A tyrosine lies in the middle of this binding site, with nonpolar side chains on one flank and a run of charged ones on the other. It belongs to a putative gamma-glutamylcyclotransferase from a Deltaproteobacteria bacterium, the target of a helical minibinder of 84 residues.

Target sequence: MTGALFVYGTLMSEAVMRSLTGRGFPRRRATLLGYGCGVSDAGYPFITPRTGGHVEGLLVEGLDAESLRRLDRYEDEGRLYLRRSVEVLADGGRIACDTYVGNLAVLRPVATAG

Starting binder: MLEELEKKLEELKEERKALAKKVKKVDEDFGRRFYDGDEGAFIEFRDSEELTAKFPPFLRRKIYDFFIKYEVVLEEYKKAKAAQ

This is the structural model for those sequences.
């Protein structure tokens, strides 16, 4: 089973992805509509739903289950971030994937970007 | 430039020392290996759910970020040195 992930922060770095998962994955530019960016008080970026907003990032494809578990561990999925199904624009089409959305019940934002 | 990479490595040594104090408070054995630059320490941290679960989320992320940053700078340094 393989998955797809829209990334917008530290995971955009190929070096970060290889270090966390032990391998590389195909990547291409993508845009997530309906979300906006913010920064937590610890200095890490996050996104949340925002009408009229957009986030530029990368679509990462071919993720195996173990790689996703390692990424979930890095993102503290279920607490700091929540992995959610979304649709991104890539190569002129809409593609279903997951992304890490900030959990505002736990994260303390410093500022939000539109 | 080799000089700038050497400076970055020196700064990373100081960052490693400061971070290691916090890491040792959570797991002394891993913290010692982290401080010493043990080659297998990151692989163990990355691959062990038991070990990583011991750490608070933001300290856990600082450990990941340090290892990754260090690997990048070290690789750049090795390439620059070899080109001499």
């Amino acid at each position: 089973m393989t998955g797809a992930l829209f990334v917008y922060g530290t995971l955009m770095s190929e070096a970060v992805m290889r270090s966390l998962t032990g391998r590389g994955f195909p990547r291409r530019r993508a845009t997530l509509l309906g979300y906006g960016c913010g920064v937590s008080d610890a200095g890490y970026p996050f996104i949340t739903p925002r009408t009229g907003g957009h986030v530029e990032g990368l679509l990462v494809e071919g993720l195996d289950a173990e790689s996703l578990r390692r990424l979930d561990r890095y993102e503290d999925e279920g607490r700091l971030y929540l992995r959610r199904s979304v649709e991104v624009l890539a190569d002129g089409g809409r593609i279903a994937c997951d992304t890490y959305v900030g959990n505002l019940a736990v994260l303390r934002p410093v500022a939000t970007a539109g | 430039m080799l000089e700038e990479l050497e400076k970055k490595l020196e700064e990373l040594k100081e960052e490693r020392k400061a971070l290691a104090k916090k890491v040792k408070k959570v797991d002394e054995d891993f913290g010692r290996r982290f401080y010493d630059g043990d080659e297998g320490a990151f692989i163990e941290f990355r691959d062990s759910e038991e070990l990583t679960a011991k750490f608070p989320p933001f300290l856990r992320r600082k450990i990941y970020d340090f290892f990754i940053k260090y690997e990048v700078v070290l690789e750049e340094y090795k390439k620059a040195k070899a080109a001499q």

The tyrosine is the target's Y74. The binder's fifth helix meets it through R61, Y64 and D65, while the third and fourth helices reach the target's S19, L20, R70 and R73. Every structure and effect described here comes from computer prediction, and none is measured. Each round mutates the template, the best design so far.

## Round 1: P57D and I68E

Introducing P57D and I68E decreases predicted affinity. In the template, both residues make nonpolar contacts from the fifth helix: P57 with the target's D76 and L80, and I68 with V16 and S19. The variant cannot be placed reliably. An acid beside D76 or against V16 could be unfavorable, but their effects cannot be separated.

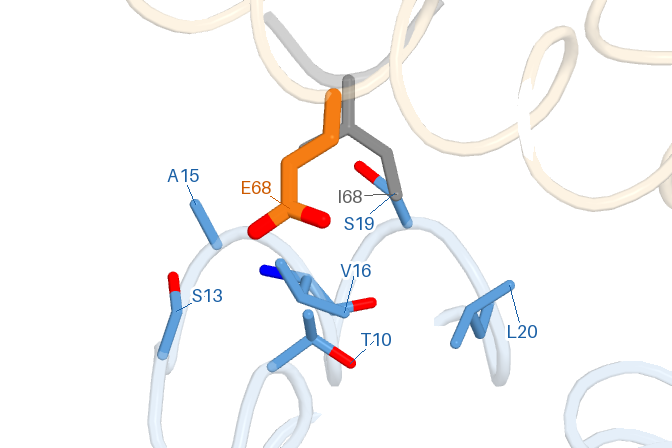
I68E laid onto the template's pose near the target's A15, V16, S19 and L20, with the old side chain gray, the new one orange and target residues blue. The close-ups each come from a single predicted structure, whose polar contacts are dashed; only those that persist from model to model count as bonds in the text.

## Round 2: P57Y and R61Q

With P57Y and R61Q, the modelled interface deteriorates. The binder's R61 normally lies against the target's Y44 and Y74, hydrogen-bonds to the Y74 backbone and forms a salt bridge with E75. Glutamine is shorter and uncharged, while tyrosine is much bulkier than proline. Either could interfere, and the variant's position is too uncertain to tell.

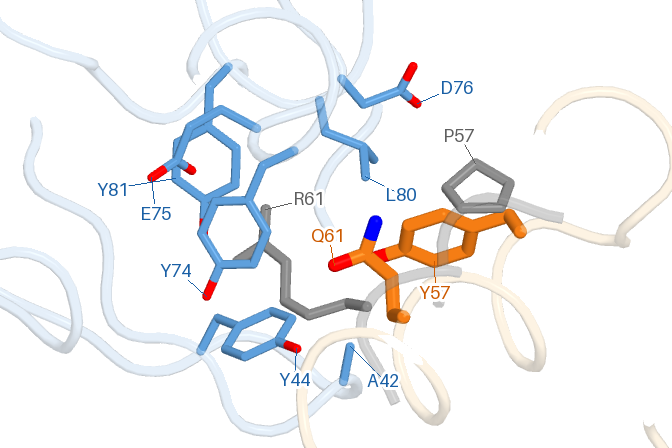
R61Q and P57Y near the target's Y44, Y74, E75, D76 and L80.

## Round 3: R61D

The R61D variant is expected to be a weaker binder. No dependable pose emerges, but this time the mutation stands alone. Aspartate probably lacks the reach to cover the target's aromatic rings, and it turns the attraction to E75 into a likely repulsion.

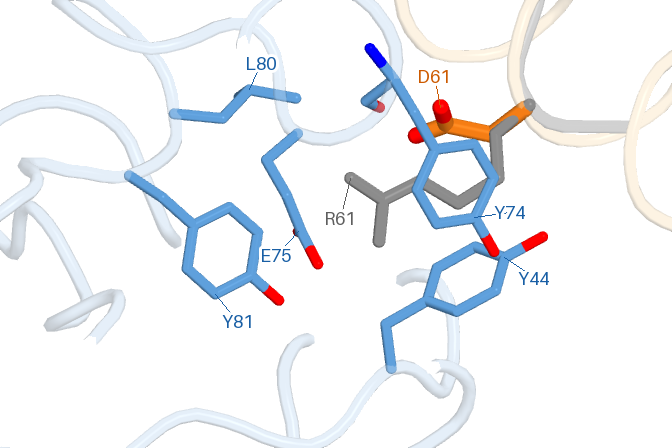
R61D laid onto the template's pose beside the target's Y44, Y74 and E75.

## Round 4: E49D

E49D leaves predicted affinity essentially unchanged. On the binder's fourth helix, E49 only grazes the target's R73, whereas the shorter aspartate forms a salt bridge with it. An exposed ion pair may gain little over contact with water. The template keeps E49.

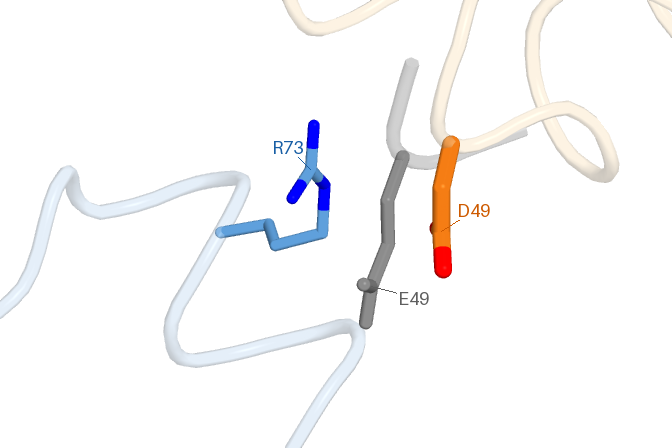
E49D beside the target's R73.

## Round 5: I68V

After I68V, the modelled interface is about as good as before. Valine retains the branched, nonpolar character that plausibly suits the target's V16, although its contacts are unknown because the pose is uncertain. The mutation is not kept.

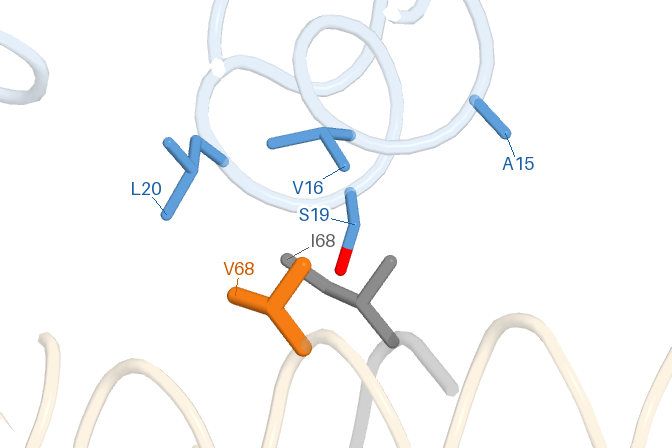
I68V near the target's A15, V16, S19 and L20.

## Round 6: P57K and Y64D

Combining P57K with Y64D gives a design expected to bind more weakly. The template's Y64 rests on the target's L20 and Y74, a surface that a small, charged aspartate would cover poorly. Lysine at 57 could pair with the target's D76 but would also be near R79. With no trustworthy pose, these remain guesses.

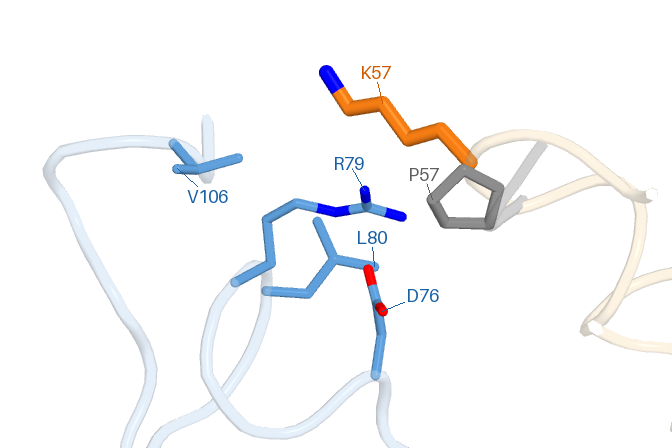
P57K laid onto the template's pose near the target's D76, R79 and L80.

## Round 7: R46L

R46L increases predicted affinity. On the third helix, R46 touches the target's L20 and hydrogen-bonds to the S19 backbone, but holds its positive charge close to R70. Leucine nestles against both L20 and R70, and its backbone hydrogen-bonds to R73.

Replacing repulsion with nonpolar contact appears to outweigh some costs: the binder's P57 and F58 lose touch with L80, F58 leaves Y44, and D47 approaches the like-charged E66. This variant becomes the template.

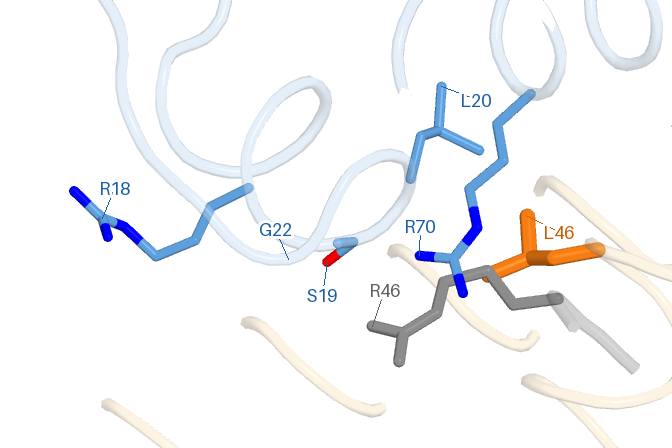
R46L among the target's S19, L20 and R70.

## Round 8: R60S and I68S

The modelled interface worsens with R60S and I68S. In the template, R60 on the fifth helix forms a salt bridge with the target's D76, and I68 covers V16, S19 and L20. The variant has no well-defined placement, but serine can supply neither the charge of one nor the nonpolar bulk of the other.

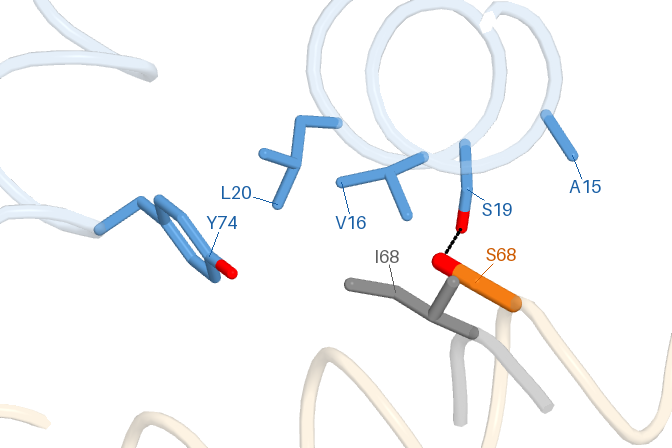
I68S near the target's V16, S19, L20 and Y74.

## Round 9: L46E and R60E

Predicted affinity falls sharply with L46E and R60E. The structure is too uncertain to show new contacts. Glutamate at 46 would put a charge against the target's L20, even with R70 nearby, and glutamate at 60 would face the acidic D76. Either or both may be responsible.

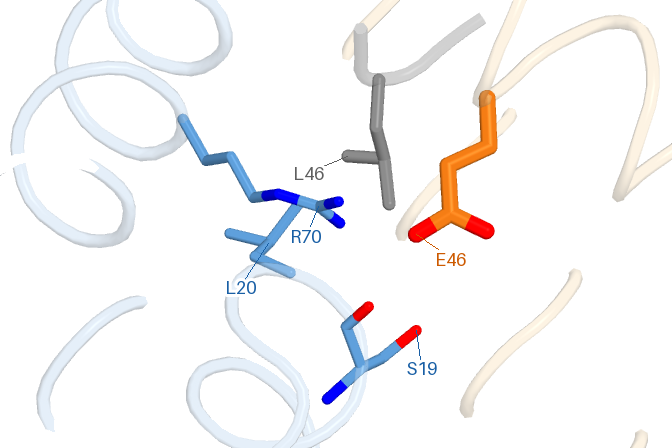
L46E near the target's S19, L20 and R70.

## Round 10: E49D and R60K

Together, E49D and R60K are expected to make a much stronger binder. D49 again bridges to the target's R73. K60 preserves the salt bridge with D76, adds a hydrogen bond to the R73 backbone and, in this model, avoids the close approach to R79 that arginine makes. The binder's F58 also regains Y44.

Since E49D alone changes little in round 4, lysine may matter more, but it is never tested alone and the template has since changed. Both mutations are carried forward.

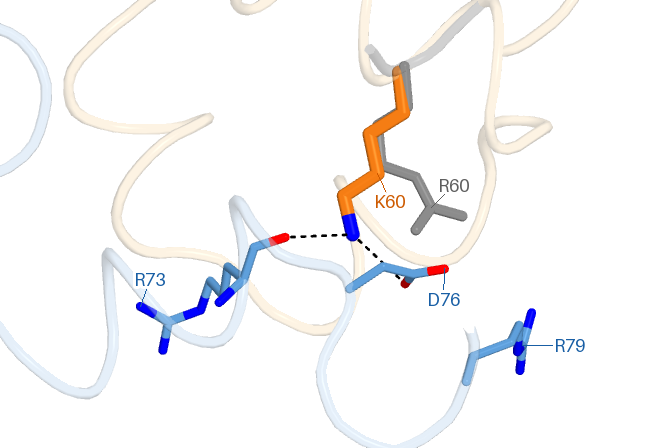
R60K beside the target's R73, D76 and R79.

## Round 11: D47S and F58E

D47S with F58E lowers predicted affinity. Serine on the third helix escapes the target's E66, but exchanges a salt bridge with R70 for a hydrogen bond, while its backbone bonds to R73. On the fifth helix, F58 sits against the target's A42 and Y44, whereas glutamate merely brushes A42. Losing either the ion pair or the aromatic cover could explain the decline.

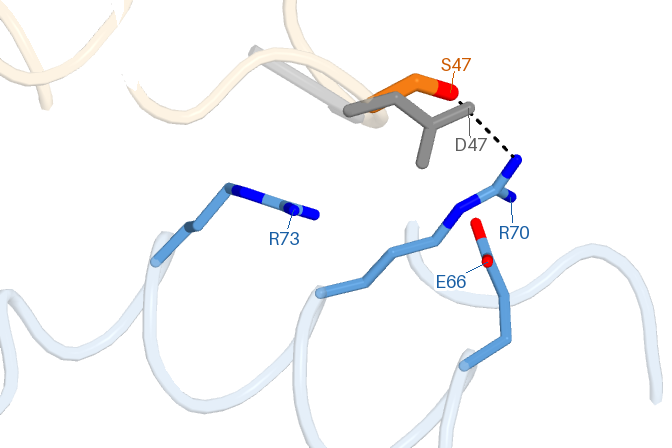
D47S near the target's E66, R70 and R73.

## Round 12: K60L and Y64K

Under K60L and Y64K, the modelled interface deteriorates severely. Leucine gives up the bonds to the target's D76 and R73 and makes little contact in return. K64 stays against Y74 and hydrogen-bonds to the R73 and Y74 backbones, but no longer covers L20. The binder's L46 also loses L20 and R70. New contacts elsewhere, including a salt bridge from D47 to the target's R69, apparently fail to compensate.

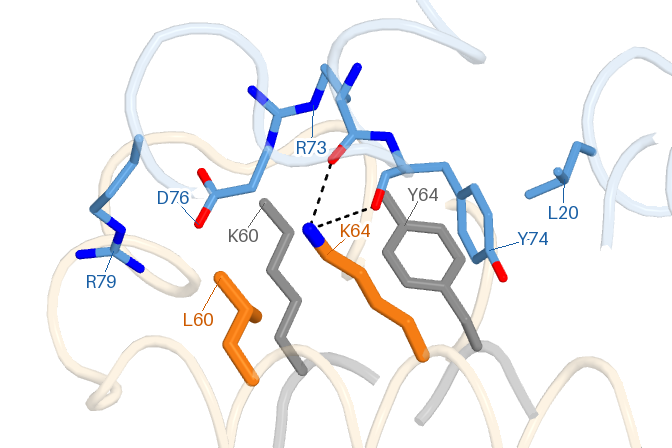
Y64K and K60L near the target's L20, R73, Y74, D76 and R79.

## Round 13: F42Y and V72I

Adding F42Y and V72I improves the modelled interface. On the third helix, F42 simply leans on the target's S19, while tyrosine's hydroxyl allows hydrogen bonds to that serine's side chain and backbone. On the fifth helix, isoleucine reaches A15, which valine scarcely meets. Both changes look useful, though their shares are unknown, and both enter the template.

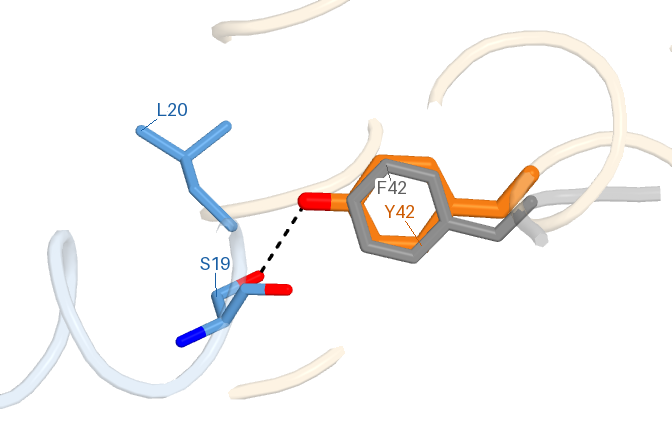
F42Y beside the target's S19 and L20.

## Round 14: P57E and Y64W

A design carrying P57E and Y64W is expected to be a far weaker binder. P57, now resting on the target's R79 and L80, gives way to an acid close to D76. Tryptophan touches the same L20, R73 and Y74 as tyrosine. Nearby, the binder's F58 loses A42 and Y44, and its F55 backbone loses a hydrogen bond to R79. The losses cluster around 57, suggesting trouble there, but the larger ring could contribute.

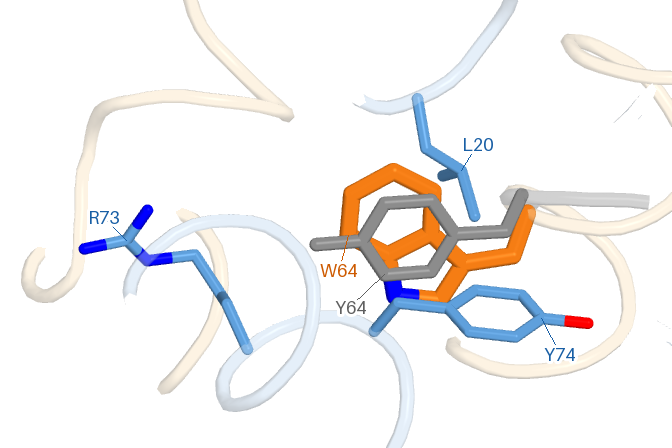
Y64W against the target's L20, R73 and Y74.

## Round 15: D47H and I68V

D47H and I68V bring a large decrease in predicted affinity. Histidine touches and hydrogen-bonds to the target's R70, but the salt bridge disappears, as does the contact between the binder's L46 and R70. V68 still meets V16, S19 and L20. Because I68V is tolerated in round 5, histidine is the likelier cause, although that comparison involves an earlier template.

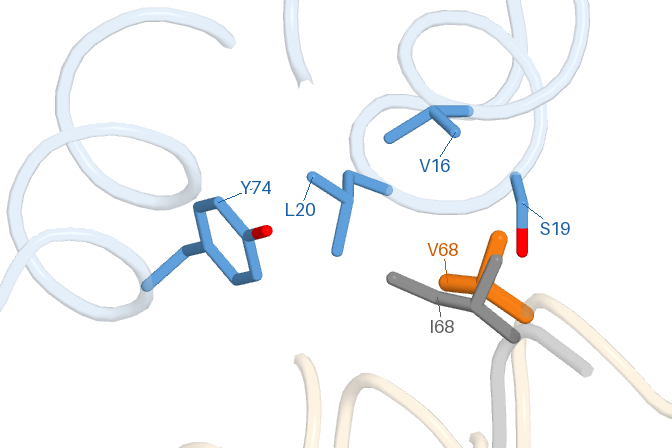
I68V near the target's V16, S19, L20 and Y74.

## Round 16: T52S and Y64F

With T52S and Y64F, predicted affinity holds roughly steady. Position 52, on the fourth helix, only skims the target's R73 and R79 with either residue. Phenylalanine keeps tyrosine's contacts with L20, R73 and Y74, suggesting that the ring matters more than the hydroxyl. The binder's R61 regains a hydrogen bond to the Y74 backbone, without evident benefit. The template stays as it is.

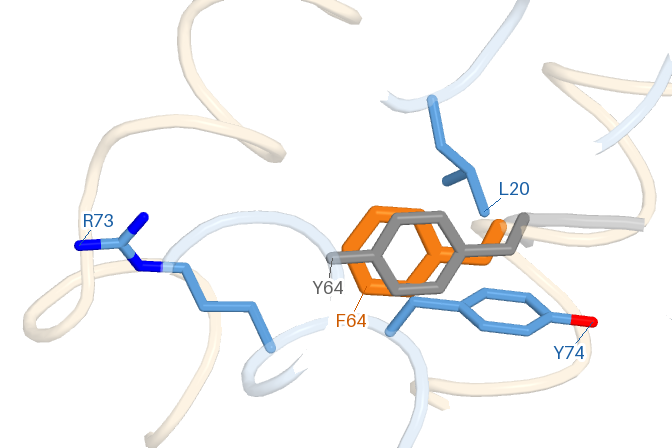
Y64F against the target's L20, R73 and Y74.

## Round 17: L46Q and I72L

The pair L46Q and I72L makes the modelled interface much worse. Glutamine hydrogen-bonds to the target's S19 backbone but abandons L20 and R70, and the binder's Y42 loses its own bond to that backbone. L72 still touches A15. The contacts point toward position 46, though neither mutation is isolated.

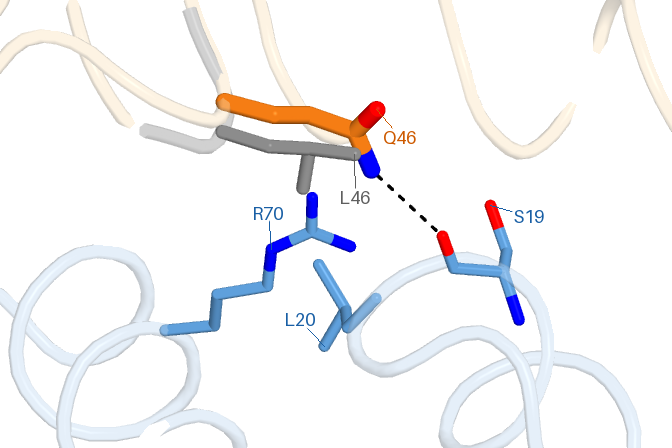
L46Q near the target's S19, L20 and R70.

## What the target favors

The best design comes from round 13 and carries F42Y, R46L, E49D, R60K and V72I. Its interface is modelled with confidence, and it is expected to bind much more strongly than the starting design.

Final binder: MLEELEKKLEELKEERKALAKKVKKVDEDFGRRFYDGDEGAYIEFLDSDELTAKFPPFLKRKIYDFFIKYEIVLEEYKKAKAAQ

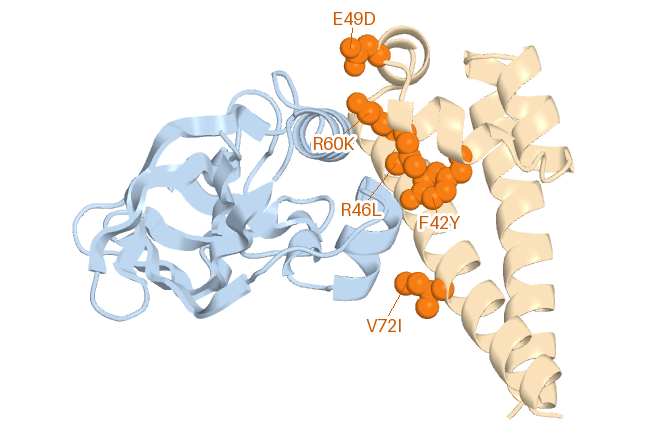
The final complex, with the target pale blue, the binder pale orange and side chains that differ from the start as orange spheres.

The predictions favor nonpolar cover over the target's V16, L20, Y44 and Y74. On the binder, that means leucine at 46, phenylalanine at 58, tyrosine or phenylalanine at 64, and a branched nonpolar residue at 68. At the edge, Y42 hydrogen-bonds to the target's S19 and I72 reaches A15, a pair favored together.

Around this core, the models prefer matched charges: binder R61 with target E75, K60 with D76, and D47 with R70. D49 pairs with R73, though it shows no benefit alone.

Designs fare worse in the predictions when they put acids at 57, 60 or 61, lose the charge at 47 or 60, or place polar side chains at the nonpolar positions. Every replacement of P57 also comes in a poorer design. Most of this evidence comes from paired mutations, so the firmest single-position lessons are to prefer arginine over aspartate at 61 and leucine over arginine at 46.